The site on this cystatin domain-containing protein from Chenopodium quinoa posed a mixed chemical problem: valines and an isoleucine on its strands, and a cysteine in a loop, lay among polar and charged residues. A binder had to cover nonpolar surface while accommodating neighbors that are normally solvated by water. Every structure and binding effect described here was computed, and none was measured.

Target sequence: MSSSAQQKNIPKGRIPVDPKDPKIQEVAPWAVAEYDKEQGKHLVYVRTLKAEREDMCGSTRYFIDLEASDDCKINKYYAQVLEIVCQTPTKKLEEFKQQGNAPIPVAN

Starting minibinder, 81 residues: QSRKEIAKELLEEAYKIFKKYVSPKLAEENKIYIYELPEGDEEAKEYGILLAESNYKYLVRKGMSEEDKKEFEKIIEKLKQ

Modelled complex:
């Protein structure tokens, strides 16, 4: 009798992902909506600034810098999401925190 | 005329309404957002809509006049075109 679900650490670090990648455009707004439900706020996803992923056996972790509007003030947030194949729910919000106010939301 | 320029003009019109209801600090921050729209046409349109809708929801909670509410809604409709 052996465990077939062994997890391996992938030695490669975080891999950059295009903020416009369809998976990021799915995961980032999901993270904002999930945090919004947990906190009872009125957040509106604006855009992803930077994204990375870490591939593991049977799962992928996403590291996302994003902007969302909180009562007309655009703030920067960090979201960390674990997506696990063959589980319900498929996604878990591991971390969501405000990092600082976005001084200029669209320009560098 | 580019979609970015169209979005900027519409957001400036909405801003004239917005600033009537918010603190000077929040108004100044939101004025900056208008000047820093994304460079791509579709991105600028999407960002403009999101900004306007967020402001609209906030202003409805603050109690916009019916005249201002109708004007803001018309601007959002134009942004979506």
């Amino acid at each position: 009798m052996s465990s077939s679900a062994q997890q391996k650490n992938i030695p490669k670090g975080r891999i950059p992902v295009d903020p416009k990648d369809p998976k990021i455009q799915e995961v980032a707004p999901w993270a904002v909506a999930e945090y919004d439900k947990e906190q009872g706020k009125h957040l509106v996803y604006v855009r992803t600034l930077k994204a990375e992923r870490e591939d593991m056996c049977g799962s992928t972790r996403y590291f996302i810098d994003l902007e969302a509007s909180d009562d007309c003030k655009i703030n920067k947030y960090y979201a960390q999401v674990l997506e696990i194949v063959c589980q319900t729910p498929t996604k878990k919000l591991e971390e969501f925190k405000q990092q600082g106010n976005a001084p200029i939301p669209v320009a560098n | 005329q580019s979609r970015k320029e169209i979005a900027k003009e519409l957001l400036e019109e909405a801003y004239k309404i917005f600033k009537k209801y918010v603190s000077p600090k929040l108004a100044e921050e939101n004025k900056i957002y208008i000047y820093e729209l994304p460079e791509g046409d579709e991105e600028a349109k999407e960002y403009g809509i999101l900004l306007a809708e967020s402001n609209y929801k906030y202003l409805v909670r603050k109690g916009m006049s019916e005249e201002d509410k109708k004007e803001f809604e018309k601007i959002i409709e134009k942004l979506k075109q």

In the starting model, binder Phe18, Leu26, Asn55 and Tyr58 gathered around target Cys72. Helix 2 of the binder hydrogen-bonded to the target backbone nearby, while helix 3 lay across target Val44 and Val46. This design was the first incumbent, meaning the best so far, on which each new design was built.

The first design, N55W+Y58H, changed helix 3, where Asn55 rested against target Cys72 and Tyr58 against target Asp71 and Cys72. Predicted binding deteriorated versus the incumbent. No reliable pose emerged. The bulky indole may have crowded the cysteine loop, or histidine may have covered it less well than tyrosine, but the two effects could not be separated.

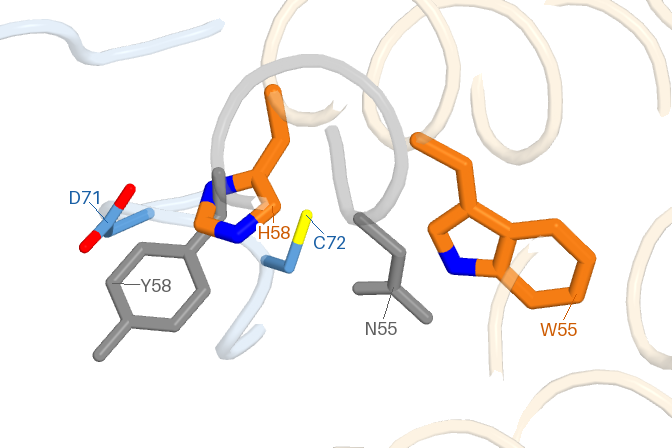
N55W+Y58H beside target Asp71 and Cys72, with old side chains in gray, new ones in orange and target residues in blue. In every panel, a dashed line is a polar contact in that particular model; the text follows the consensus of the predictions, so the two can differ.

P38D+R61M replaced a binder loop proline that touched target Val106, and a helix 3 arginine that lay against target His42 and formed a salt bridge with Asp71. With the pair installed, the design was predicted to be a far inferior binder. It could not be placed with confidence. Methionine cannot keep the salt bridge, and aspartate trades a rigid nonpolar ring for a charge, so either could have contributed.

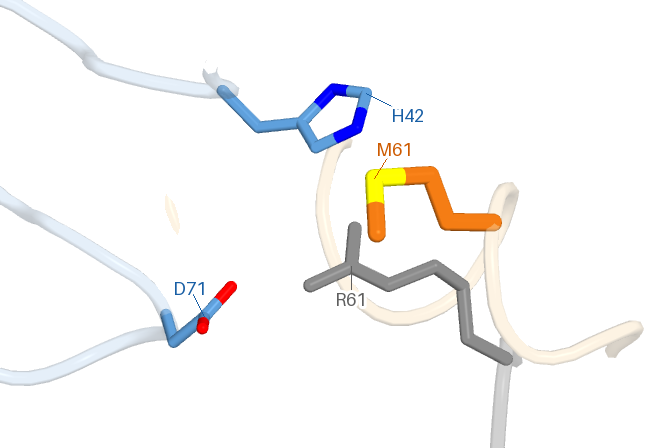
R61M with target His42 and Asp71.

Next, I32M was examined, at a helix 2 position with no steady target contact. Predicted binding was enhanced, and this design became the incumbent. Met32 made no lasting contact either, so the contacts did not explain the gain.

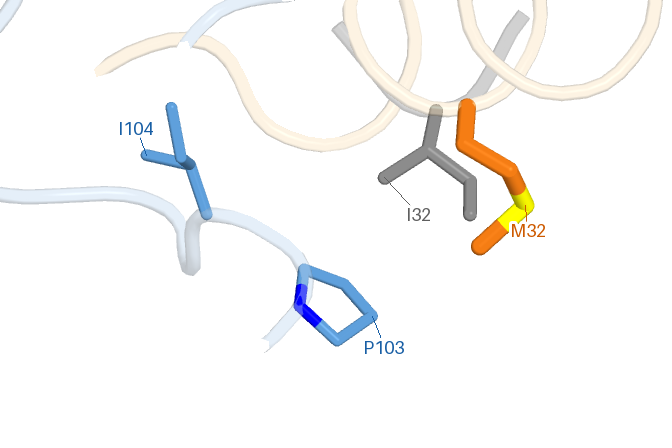
I32M with target Pro103 and Ile104.

S54V altered the helix 3 serine that hydrogen-bonded to target Ser69. The model said that it weakened the interface, and serine stayed. Val54 sat against target Val44 and Ser69 but had no hydroxyl to offer. Nonpolar contact apparently did not repay the loss of a hydrogen-bond partner for the target serine.

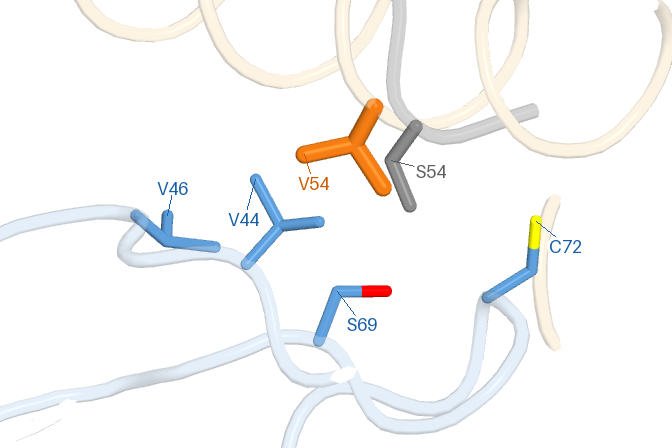
S54V among target Val44, Val46, Ser69 and Cys72.

E39A removed a carboxylate from a binder loop position that did not consistently touch the target. Predicted binding held about steady, and the incumbent was kept. Ala39 also stayed out of contact, consistent with a side chain that contributed little to the interface.

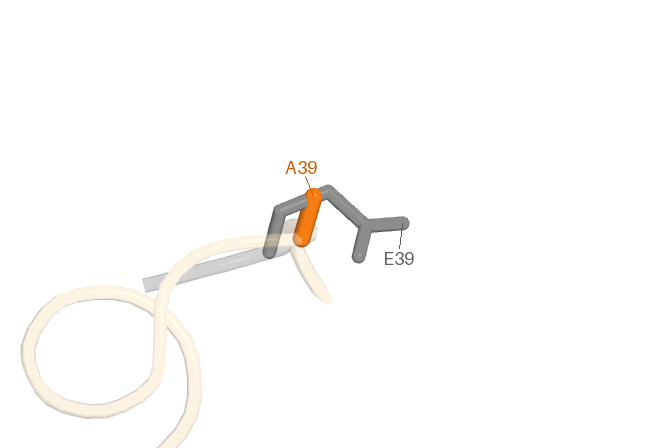
E39A, with no target residue close enough to be drawn.

L37H+P38D changed the same loop, where Leu37 had no regular target partner and Pro38 only grazed target Arg47 in the incumbent. With both installed, the binder was predicted to be much poorer. No dependable pose was found. Both designs containing Asp38 had now fared badly, perhaps because proline shaped the loop, but P38D was never tested alone.

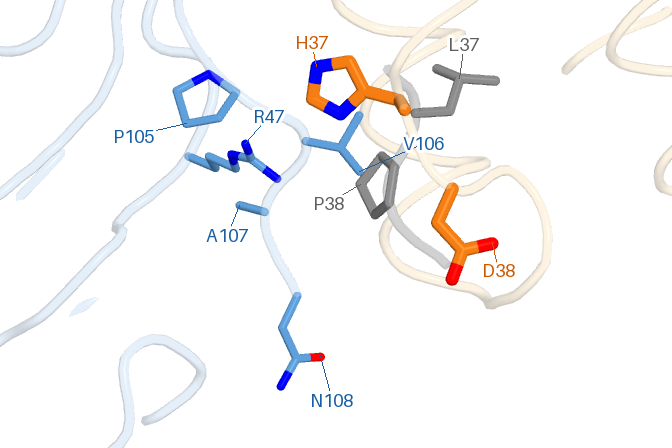
L37H+P38D laid onto the earlier design's pose, with target Arg47, Pro105, Val106, Ala107 and Asn108.

N30D+Y47D was then examined. Asn30 on helix 2 hydrogen-bonded to the backbone of target Cys72, and Tyr47 on helix 3 lay over target Val46 and Arg47. Computed binding was greatly diminished, and the binder's placement was uncertain. Aspartate lacks both the amide donor of asparagine and the broad ring of tyrosine, so either loss was a plausible cause.

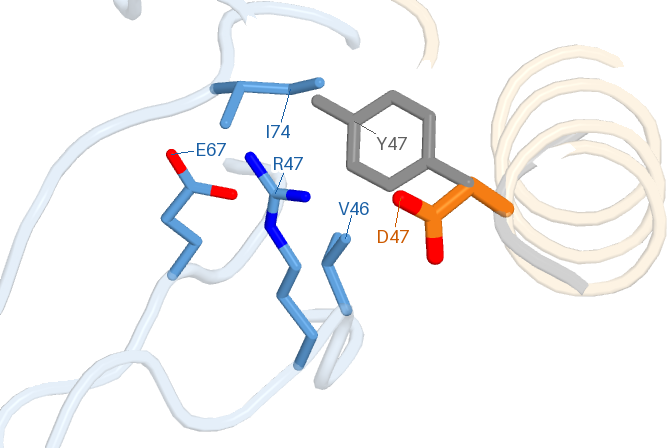
Y47D laid onto the earlier design's pose, with target Val46, Arg47, Glu67 and Ile74.

Y33R replaced the helix 2 tyrosine that both leaned on target Ile74 and hydrogen-bonded to its backbone. The model indicated a severely weakened interface. It gave no trustworthy pose, but the loss belonged to this single mutation. Arginine can donate hydrogen bonds, yet its flexible, charged side chain probably could not replace a ring that covered the isoleucine while holding a hydroxyl in position.

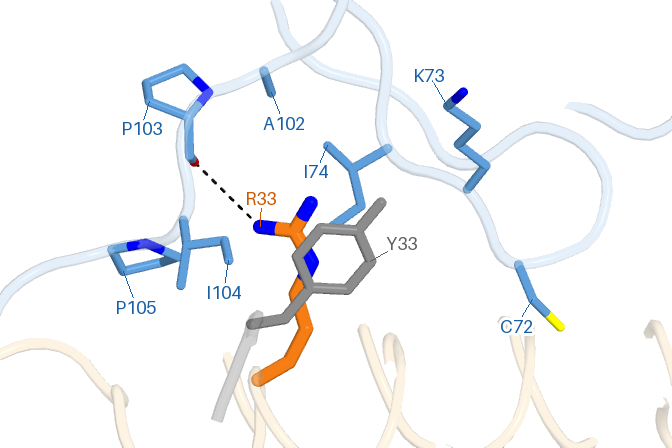
Y33R with target Cys72, Lys73, Ile74 and the stretch from Ala102 to Pro105.

E29M+Y47Q changed Glu29 on helix 2, which formed a salt bridge with target Lys73, and Tyr47, which covered target Val46 and Arg47. Predicted binding deteriorated sharply versus the incumbent. The new contacts could not be assigned. A charge pair and an aromatic surface had been removed together, leaving the share of each unknown.

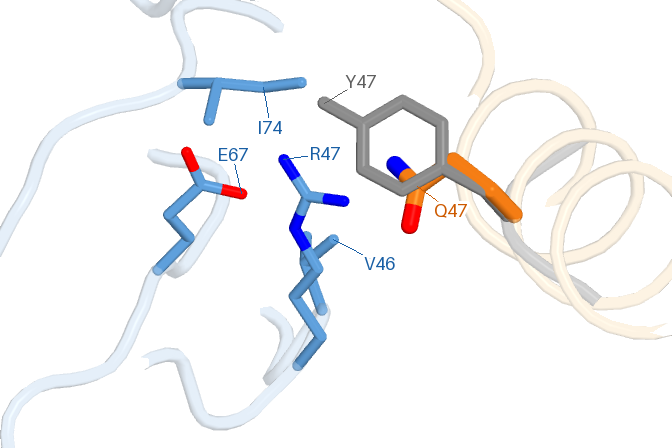
Y47Q laid onto the earlier design's pose, with target Val46, Arg47, Glu67 and Ile74.

Y35E+E43D involved Tyr35 on helix 2 and Glu43 on helix 3. Neither had a steady target contact in the incumbent, although Glu43 had paired with target Lys20 in the starting model. With these installed, the design was predicted to be a superior binder, and both were carried forward alongside Met32. Asp43 formed a salt bridge with target Lys20, while Glu35 found no regular partner. The shorter acid may have held its charge more steadily near the lysine, though a contribution from Y35E could not be excluded.

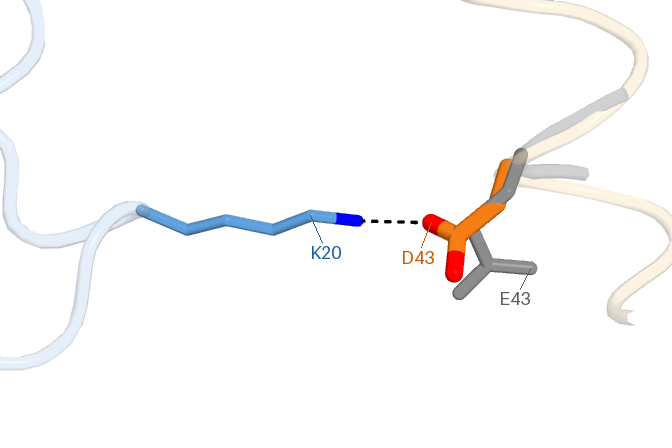
E43D with target Lys20.

Y47R was examined on this new incumbent, exchanging the ring over target Val46 and Arg47 for a long cationic side chain. Predicted binding was diminished. The binder's new arginine still touched Val46 and formed a salt bridge with target Glu67, but it also came close to the target's own Arg47. Repulsion between like charges, together with loss of the ring, likely outweighed the new pairing.

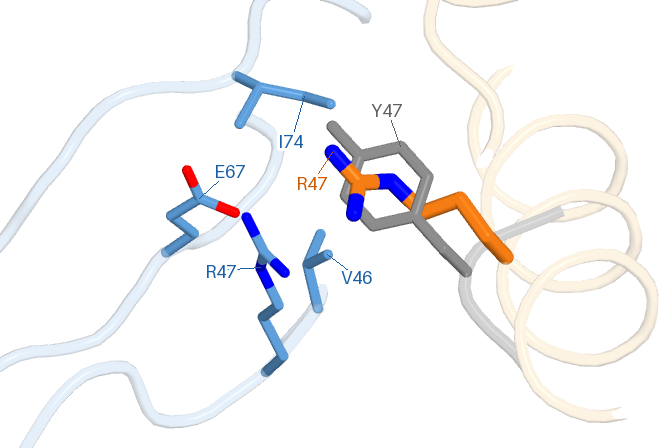
Binder mutation Y47R with target Val46, Arg47, Glu67 and Ile74.

L26N+E46S altered Leu26 on helix 2, which touched target Cys72, and Glu46 on helix 3, which in this incumbent formed a salt bridge with target Lys20. According to the model, the interface was greatly weakened. Neither new side chain kept a steady contact, although binder Met32 now met target Ile104. That addition apparently could not offset the combined loss of nonpolar cover and charge pairing.

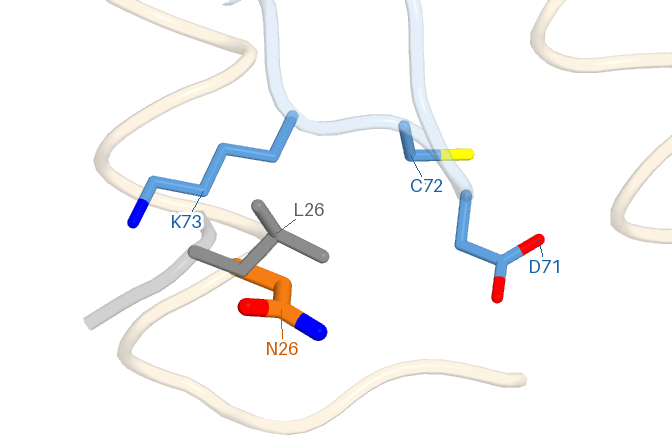
L26N with target Asp71, Cys72 and Lys73.

L50W enlarged the helix 3 leucine that rested on target Val46. Predicted binding fell far below that of the incumbent. Trp50 reached target Val44, Val46 and Ser69, while binder Ser54 lost its contact with Val44 and binder Leu26 picked up target Lys73. These shifts suggested that the indole was too large for the space and changed how the binder sat.

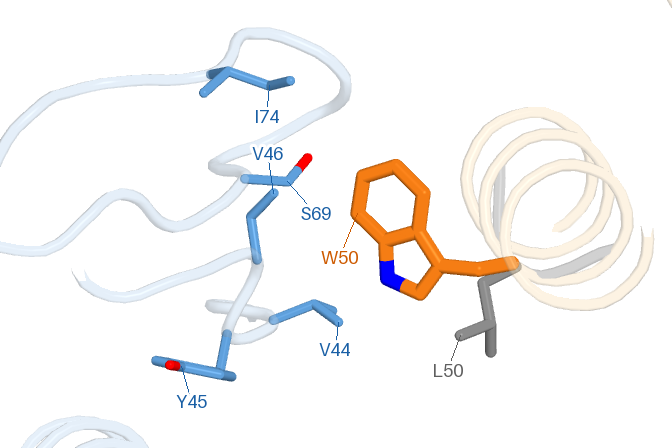
L50W with target Val44, Tyr45, Val46, Ser69 and Ile74, the old binder laid onto the new pose.

L26V shortened the helix 2 leucine that lay against target Cys72. With valine installed, the design was predicted to be a far weaker binder. Val26 only brushed the cysteine. As asparagine had also lost this contact, the position seemed to need a nonpolar side chain with leucine's reach. The lower helix propensity of β-branched valine may have added to the cost.

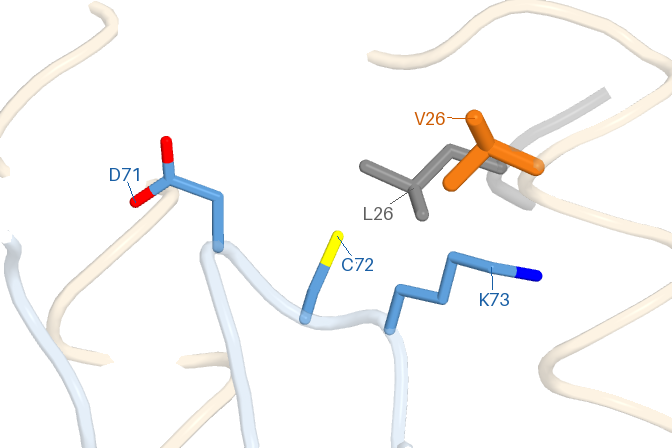
L26V with target Asp71, Cys72 and Lys73.

D43E+Y47D was examined next, lengthening the acid paired with target Lys20 and replacing the tyrosine on target Val46 and Arg47. Modelled binding was heavily diminished, with no convincing pose. Glu43 had been present in earlier incumbents, whereas every design lacking Tyr47 had lost ground. Suspicion therefore fell mainly on Y47D, although this design did not isolate it.

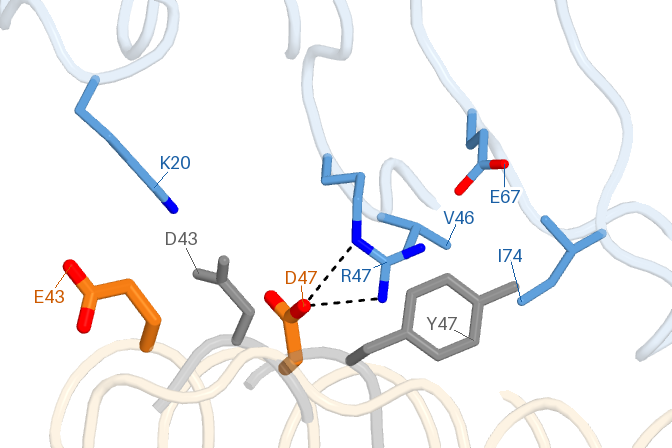
D43E+Y47D with target Lys20, Val46, Arg47, Glu67 and Ile74.

L50N put a polar amide in place of the helix 3 leucine on target Val46. The model said that it greatly strengthened the interface, and the mutation joined the incumbent. Asn50 stayed in contact with Val46 and added a hydrogen bond to its backbone. A strand can expose backbone polar groups that a leucine side chain cannot satisfy. Asparagine probably supplied that partner while avoiding the bulk of tryptophan.

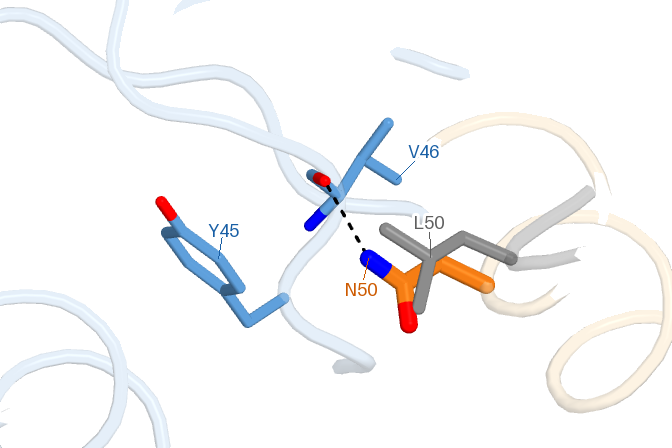
L50N with target Tyr45 and Val46.

Y47R was tried again with Asn50 present, where binder Tyr47 now touched target Ile74 as well as Val46 and Arg47. Predicted binding deteriorated steeply versus the incumbent. The arginine again contacted Val46, paired with target Glu67 and approached the like charge of target Arg47, which binder Glu46 now also touched. It did not keep the Ile74 contact, which may explain why the penalty was larger than before.

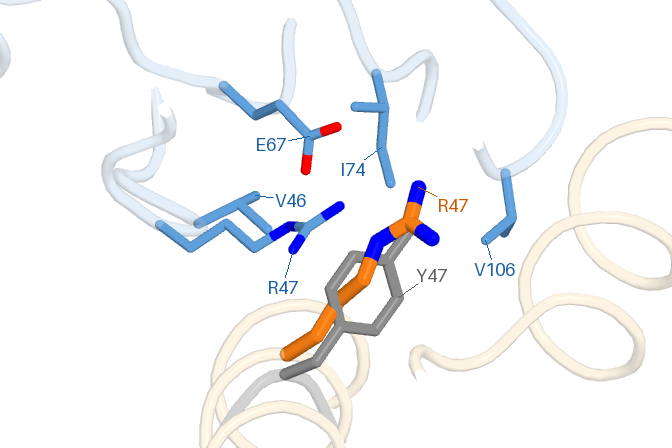
Binder mutation Y47R with target Val46, Arg47, Glu67, Ile74 and Val106.

N30A trimmed the helix 2 asparagine that hydrogen-bonded to the backbone of target Cys72. With alanine installed, the binder was predicted to be inferior, and Asn30 was retained. Ala30 had no stable target contact. Since alanine generally suits helices, the missing hydrogen bond was the likeliest cause.

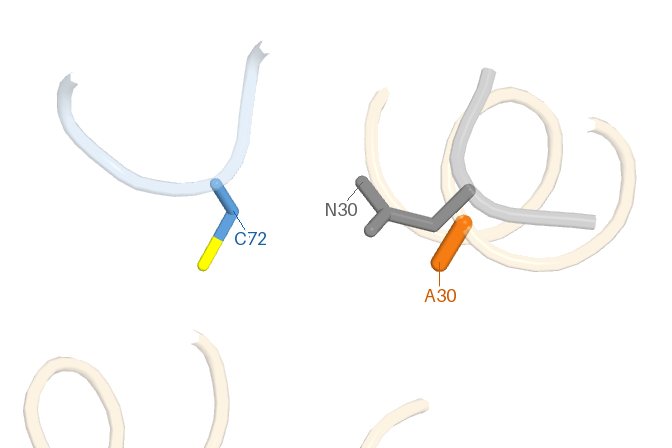
N30A with target Cys72.

The best design overall carried I32M+Y35E+E43D+L50N. It was predicted to bind far better than the starting design, and its interface was modelled with confidence.

Final sequence: QSRKEIAKELLEEAYKIFKKYVSPKLAEENKMYIEELPEGDEDAKEYGINLAESNYKYLVRKGMSEEDKKEFEKIIEKLKQ

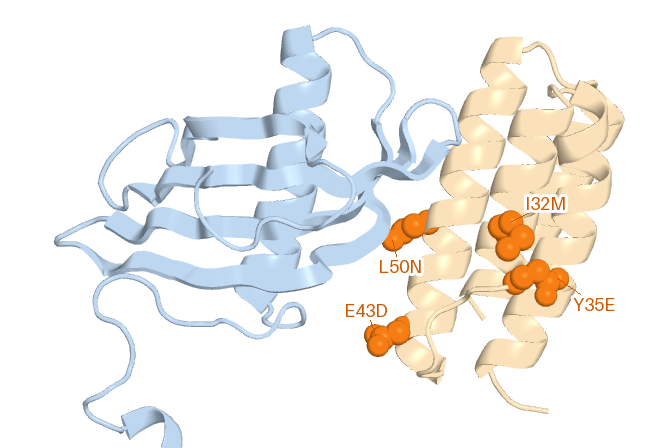
The final complex, with the target in pale blue, the binder in pale orange and the side chains of I32M+Y35E+E43D+L50N as orange spheres.

Taken together, the predictions favored a binder that hydrogen-bonded to the target backbone while covering the nonpolar side chains beside it. This meant compact amides at binder positions 30 and 50, for the backbones of target Cys72 and Val46, and tyrosine at 33 for target Ile74. They also favored tyrosine at 47 across target Val46, Arg47 and Ile74, a small hydroxyl at 54 for target Ser69, and leucine at 26, which joined binder Phe18 and Tyr58 around target Cys72.

Around that core, the preferred design paired binder Asp43 and Glu46 with target Lys20, binder Glu29 with target Lys73, and binder Arg61 with target Asp71, although none of these charges was tested alone. Methionine at 32 was favored for reasons the contacts did not reveal. The predictions argued against a cation beside target Arg47, arginine at binder position 33, a bulky ring at 50, a shorter side chain at 26, valine at 54 and, less certainly, aspartate in place of the loop proline at 38.